# Fitting a helical minibinder to a DUF2007 protein

A phenylalanine projects from a helix of the target, a DUF2007 domain-containing protein from Bacteroidota, offering an aromatic ring among both oily and polar neighbors. A 73-residue minibinder was modelled against this surface. All structures and effects on binding described here were computational judgments, not measurements.

Target: MAADELIHIYSGSFLNAQFVANVLDENNIKCMVKDDYQNSIIAGWVSPGSENSVRVFVAKKDVEAAKEVIKNARD

Starting binder: SDLDRRFRRLLRRVLRWVRRKRREIAQGRIHDEHIERLVEEIIELVRRIIKHYRRGNVRLAIRLLQIVLRVIN

The two are predicted to dock like this:
Amino acid sequence: MAADELIHIYSGSFLNAQFVANVLDENNIKCMVKDDYQNSIIAGWVSPGSENSVRVFVAKKDVEAAKEVIKNARD
Amino acid sequence: SDLDRRFRRLLRRVLRWVRRKRREIAQGRIHDEHIERLVEEIIELVRRIIKHYRRGNVRLAIRLLQIVLRVIN
Repeated sequence: MAADELIHIYSGSFLNAQFVANVLDENNIKCMVKDDYQNSIIAGWVSPGSENSVRVFVAKKDVEAAKEVIKNARD
Repeated sequence: SDLDRRFRRLLRRVLRWVRRKRREIAQGRIHDEHIERLVEEIIELVRRIIKHYRRGNVRLAIRLLQIVLRVIN
């Protein structure tokens, strides 16, 4: 994504964000997943139900396609 | 096919876990709101995963079930 700004398009739990990322990948849309919650392997980080702690970004050129893909996948 | 068998095996594992957790919640043995939300989230994700499978996206459906299993194991 060297040529384009990354745009935030989805926020959710870890599972929902991974679901979104995999659907985007299946549709050939590259994305970046950022987990804003501290990823501590040490004490009890395994709380995948934390809401909206994970954000998904795509290149500006892909925003509308990504939104459509996400909408269709959630239906 | 081998992919269909793998999908069904993974799906059964996830659904077994879901049914067990729902039973424990109904029995009052689990009071953790995070676990309750996780169970509901997984039920909804399974519905969408089955939809992808029925559309012929078998490898995607398998991959998504594996992610779910990683979270609940």

The phenylalanine was target F19. In the starting model, binder L45, R48, H52 and L64 surrounded it, while binder E41, I42, L45 and V71 met target L15. Each variant carried one binder substitution and was compared with the working design, the best so far.

## Around target L15 and the flanks of the site

With E41W, in helix 2, predicted binding was weaker. The glutamate had hydrogen-bonded to target S13 and N16 and rested against L15, whereas the variant could not be placed confidently. Tryptophan probably could not replace those bonds and was too bulky for the space.

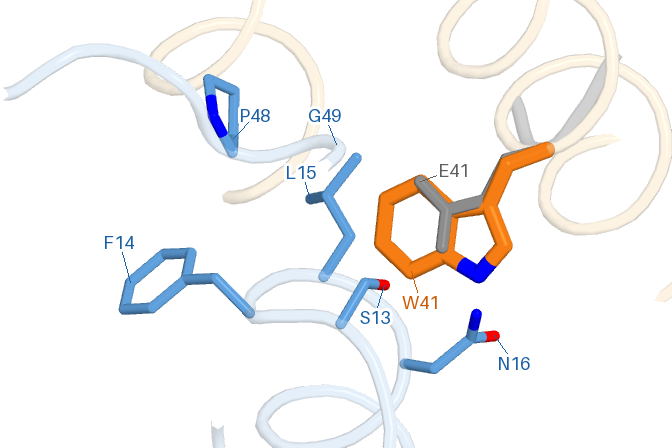
E41W near target S13, L15 and N16, overlaid on the earlier pose, with the old side chain gray, the new one orange and target residues blue. Here and below, any dashes link polar atoms that lie close in one sampled model; a bond that most other predictions lack is treated as absent in the text.

R37Y, a turn earlier in the helix, left predicted binding unchanged. Arginine had only grazed target G49 and E51, and tyrosine lay against P48 instead. Aromatic rings often pair well with proline, but this contact earned no place in the working design.

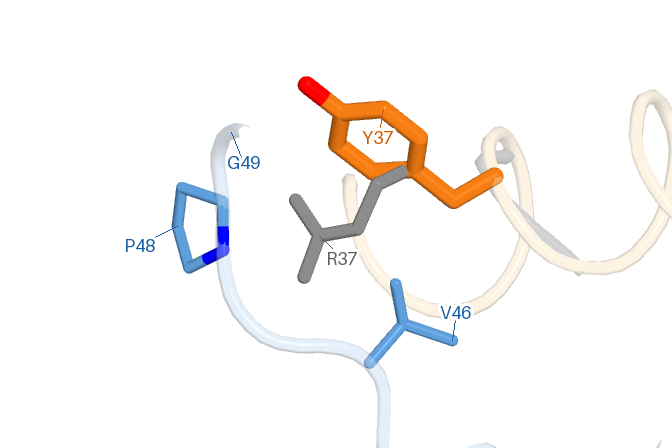
R37Y beside target V46, P48 and G49, with the old binder overlaid on the new pose.

I42R was computed to be unfavorable. Isoleucine had made a hydrophobic contact with target L15, and with arginine no reliable arrangement emerged. Burying a long, charged side chain against a leucine was the likely cost.

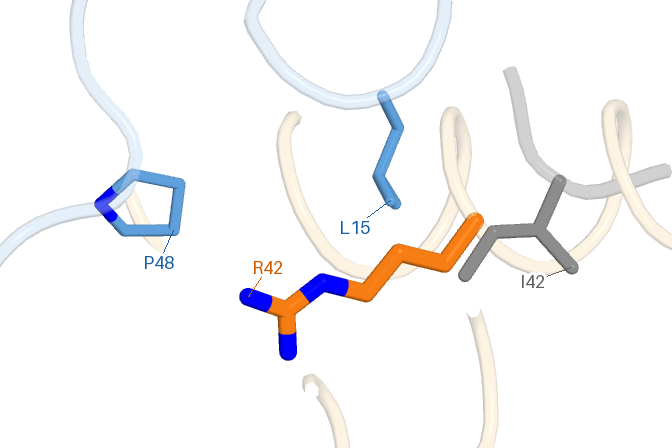
I42R with target L15 and P48.

Predicted binding was unchanged by R48K. Arginine had leaned on target F19 while lying near the like charge of target R74. Lysine kept the ring contact without that close approach, but offered no net advantage, so R48 stayed.

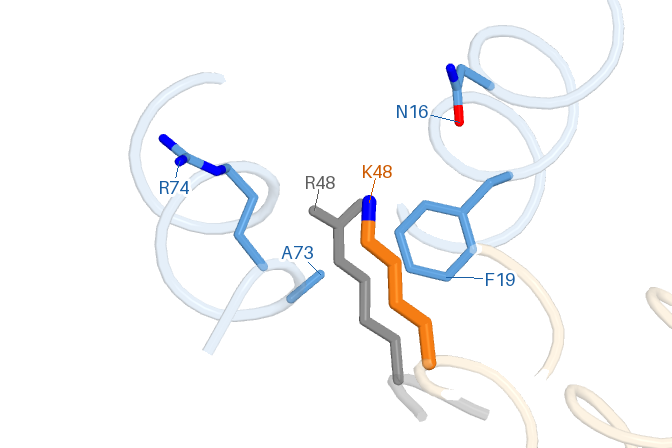
R48K among target N16, F19, A73 and R74.

R70S, in helix 3, was computed to be neutral and was not kept. Neither residue touched the target consistently, which probably explained why so much side chain could be spared.

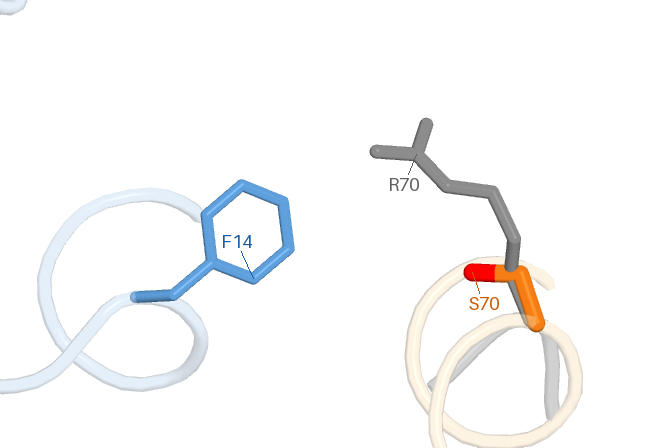
R70S near target F14.

I42F was predicted to diminish binding. The isoleucine contact with target L15 gave way to an uncertain pose. Since both phenylalanine and arginine had lost out here, hydrophobicity alone seemed insufficient, and the position appeared to need a compact shape as well.

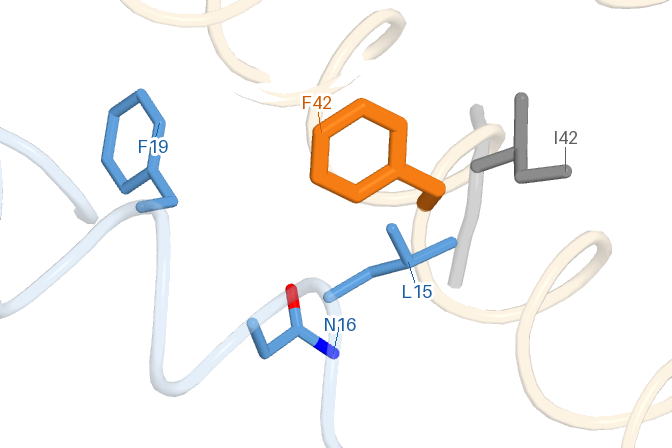
I42F with target L15, N16 and F19.

For R37K, predicted binding stayed level. Arginine had skimmed target G49 and E51, and lysine only skimmed E51. Together with the tyrosine result, this suggested a tolerant rim position, and R37 was retained.

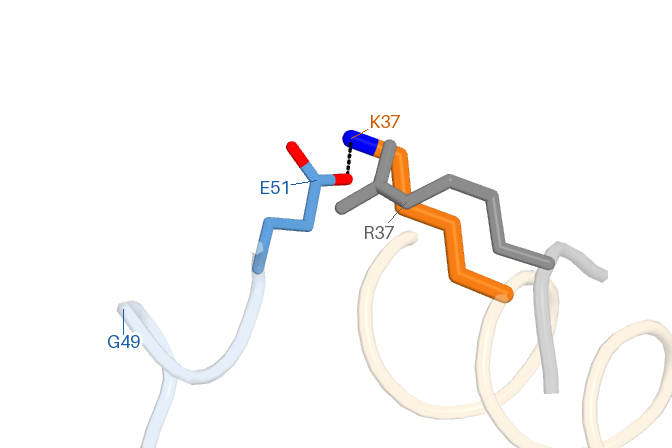
R37K beside target G49 and E51.

L45P reduced predicted binding. Leucine had bridged target L15 and F19, and without it the complex could not be modelled with confidence. Proline is shorter and lacks the backbone NH needed within a helix, so it may have harmed both the contact and helix 2 itself.

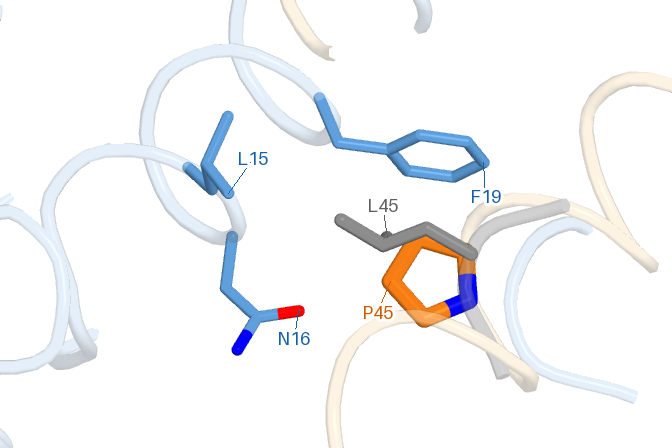
L45P against target L15, N16 and F19, overlaid on the earlier pose.

L38P was computed to be unfavorable. Leucine had made only glancing contact with target L15 and P48, yet the variant found no dependable position. Distortion of helix 2 was a plausible cause.

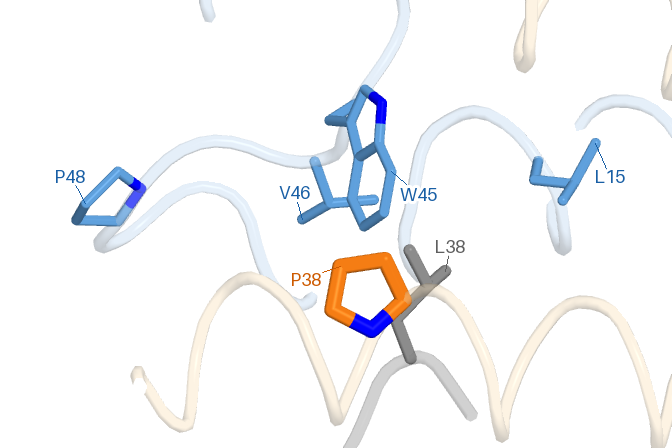
L38P near target L15, W45, V46 and P48.

With L38F, predicted binding was weaker. The pose again became uncertain, although phenylalanine is compatible with a helix. Leucine's light contacts with target L15 and P48 did not explain this sensitivity, but its size and shape may have suited a space that neither replacement fitted.

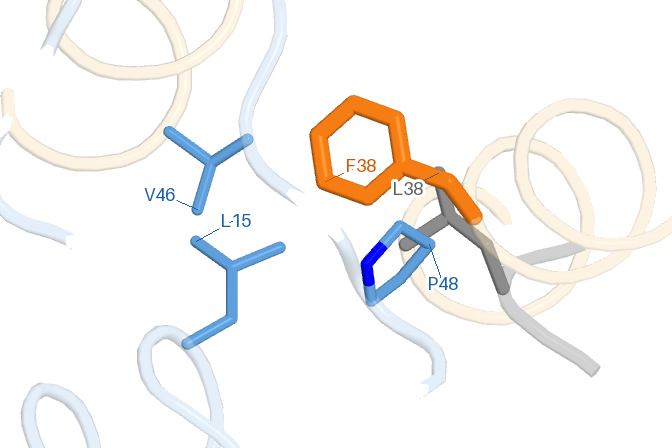
L38F near target L15, V46 and P48.

## The loop facing target E26

N57K, in the loop before helix 3, improved predicted binding. Asparagine had made no lasting target contact, while lysine just reached target E26. Attraction between opposite charges may have helped, even without a salt bridge. K57 entered the working design.

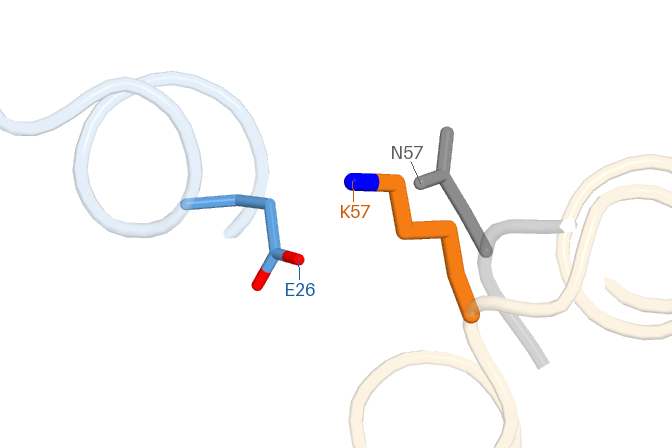
N57K and target E26.

V58I, at the start of helix 3, made no appreciable difference to predicted binding. Neither side chain held a contact with the target, so the added carbon apparently had little to offer. Elsewhere, binder E41 ceased to rest on target L15. Valine was retained.

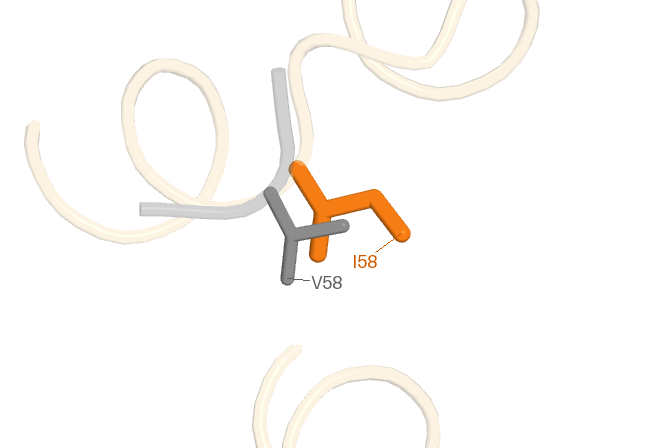
V58I, with no target residue close enough to be drawn.

## Around target F19 and N22

R48K, now combined with K57, left predicted binding unchanged. In this background arginine lay near target R74 without pressing on F19. Lysine regained the ring contact, while binder E41 lost its hydrogen bond to target N16. These shifts may have offset each other, and R48 remained.

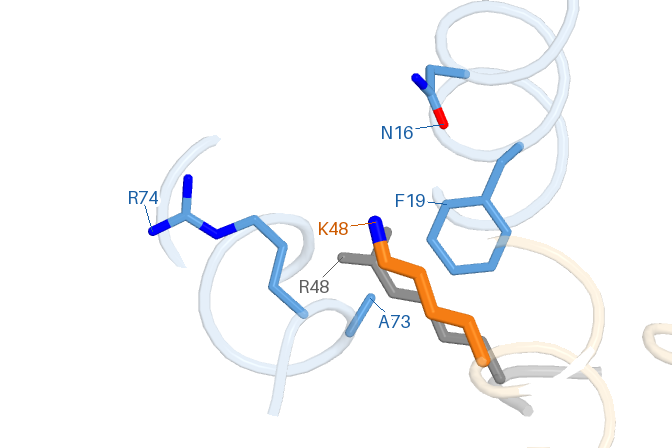
R48K in the K57 background, among target N16, F19, A73 and R74.

With V68I, in helix 3, predicted binding was stronger. Valine had by then come to touch target F19, and isoleucine did the same. Binder R48 also settled against target R74, while E41 lost its contact with target L15. The contacts gave no clear explanation, though the extra carbon may have filled the space beside the ring more snugly. I68 was carried forward.

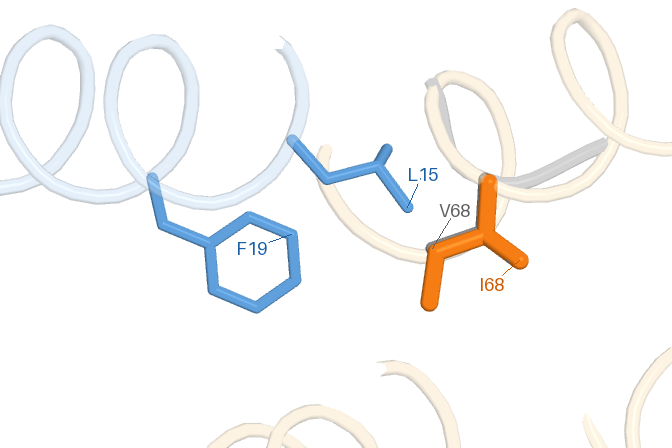
V68I beside target L15 and F19.

L60A was predicted to diminish binding. Leucine, in helix 3, had covered target N22 and E26. Alanine still touched E26 but met N22 through a backbone hydrogen bond instead. Binder R48 and H52 gained contact with target F19, while binder I49 lost it, E41 lost its bond to target N16, and K51 no longer lay against target D75. Leucine's bulk probably helped seat the binder, even against polar partners, and it was kept.

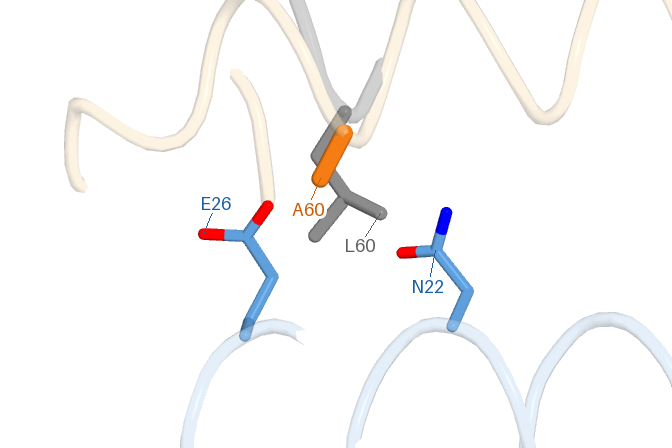
L60A facing target N22 and E26.

H52L, in helix 2, made predicted binding far stronger. Histidine in the working design had merely brushed target V23, whereas leucine sat against F19. Binder R48 also met that ring, and K57 formed a salt bridge with target E26. In exchange, binder R37 lost a salt bridge it had acquired with target E51, I49 left target F19, and K51 stopped resting against target D75. Covering the ring with a nonpolar side chain in place of a polar one likely accounted for much of the gain. L52 joined the working design.

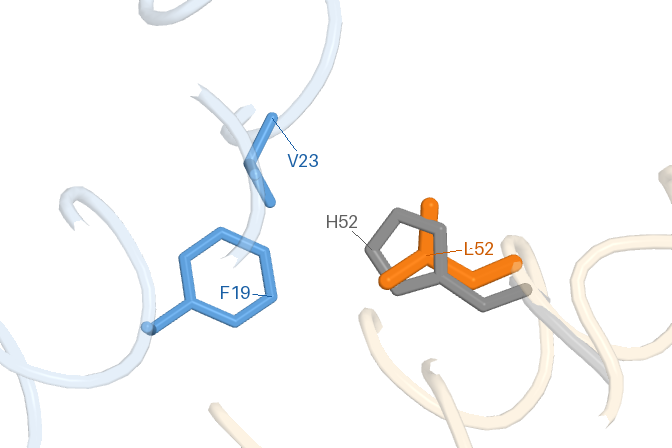
H52L with target F19 and V23.

R63K, in helix 3, was computed to be neutral. Arginine had by then retained only a faint contact with target N22, while lysine lay against it and formed a hydrogen bond. An exposed bond competes with water, which may explain the lack of benefit. R63 was retained.

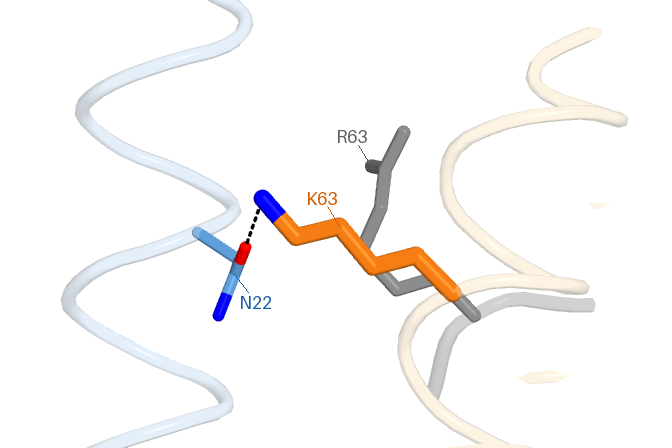
R63K and target N22.

## The interface as a whole

The best design combined N57K, V68I and H52L. Its predicted binding was far stronger than that of the starting binder, and its interface was modelled with confidence.

Final binder: SDLDRRFRRLLRRVLRWVRRKRREIAQGRIHDEHIERLVEEIIELVRRIIKLYRRGKVRLAIRLLQIILRVIN

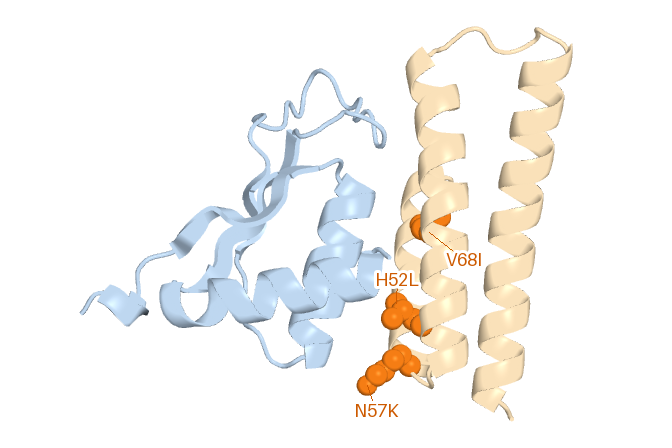
The whole final complex, with the target pale blue, the binder pale orange and the side chains that differ from the start as orange spheres.

The predictions favored aliphatic side chains of moderate size around target L15 and F19. Binder I42, L45 and V71 covered the leucine, while L45, L52 and L64 enclosed the ring, with leucine at 52 giving the largest gain. Isoleucine was preferred to valine at 68, although it made no steady target contact in the final model. Binder L38, I67 and V71 extended the interface to target P48, Q18 and F14, respectively. Of the positions in this paragraph, 64, 67 and 71 were never varied.

At the edges, the predictions favored glutamate at binder 41 to hydrogen-bond with target S13, lysine at 57 to pair with target E26, and leucine over alanine at 60 to cover target N22 and E26. Binder R48 and K51 bonded to the backbone of target R74 and D75, while the substitutions tried at 37, 48, 58, 63 and 70 mattered little. The changes to avoid, by these predictions, were proline within helix 2, positive charge at 42, and bulky aromatic rings at 38, 41 or 42, where the fit around target L15 appeared to leave little room.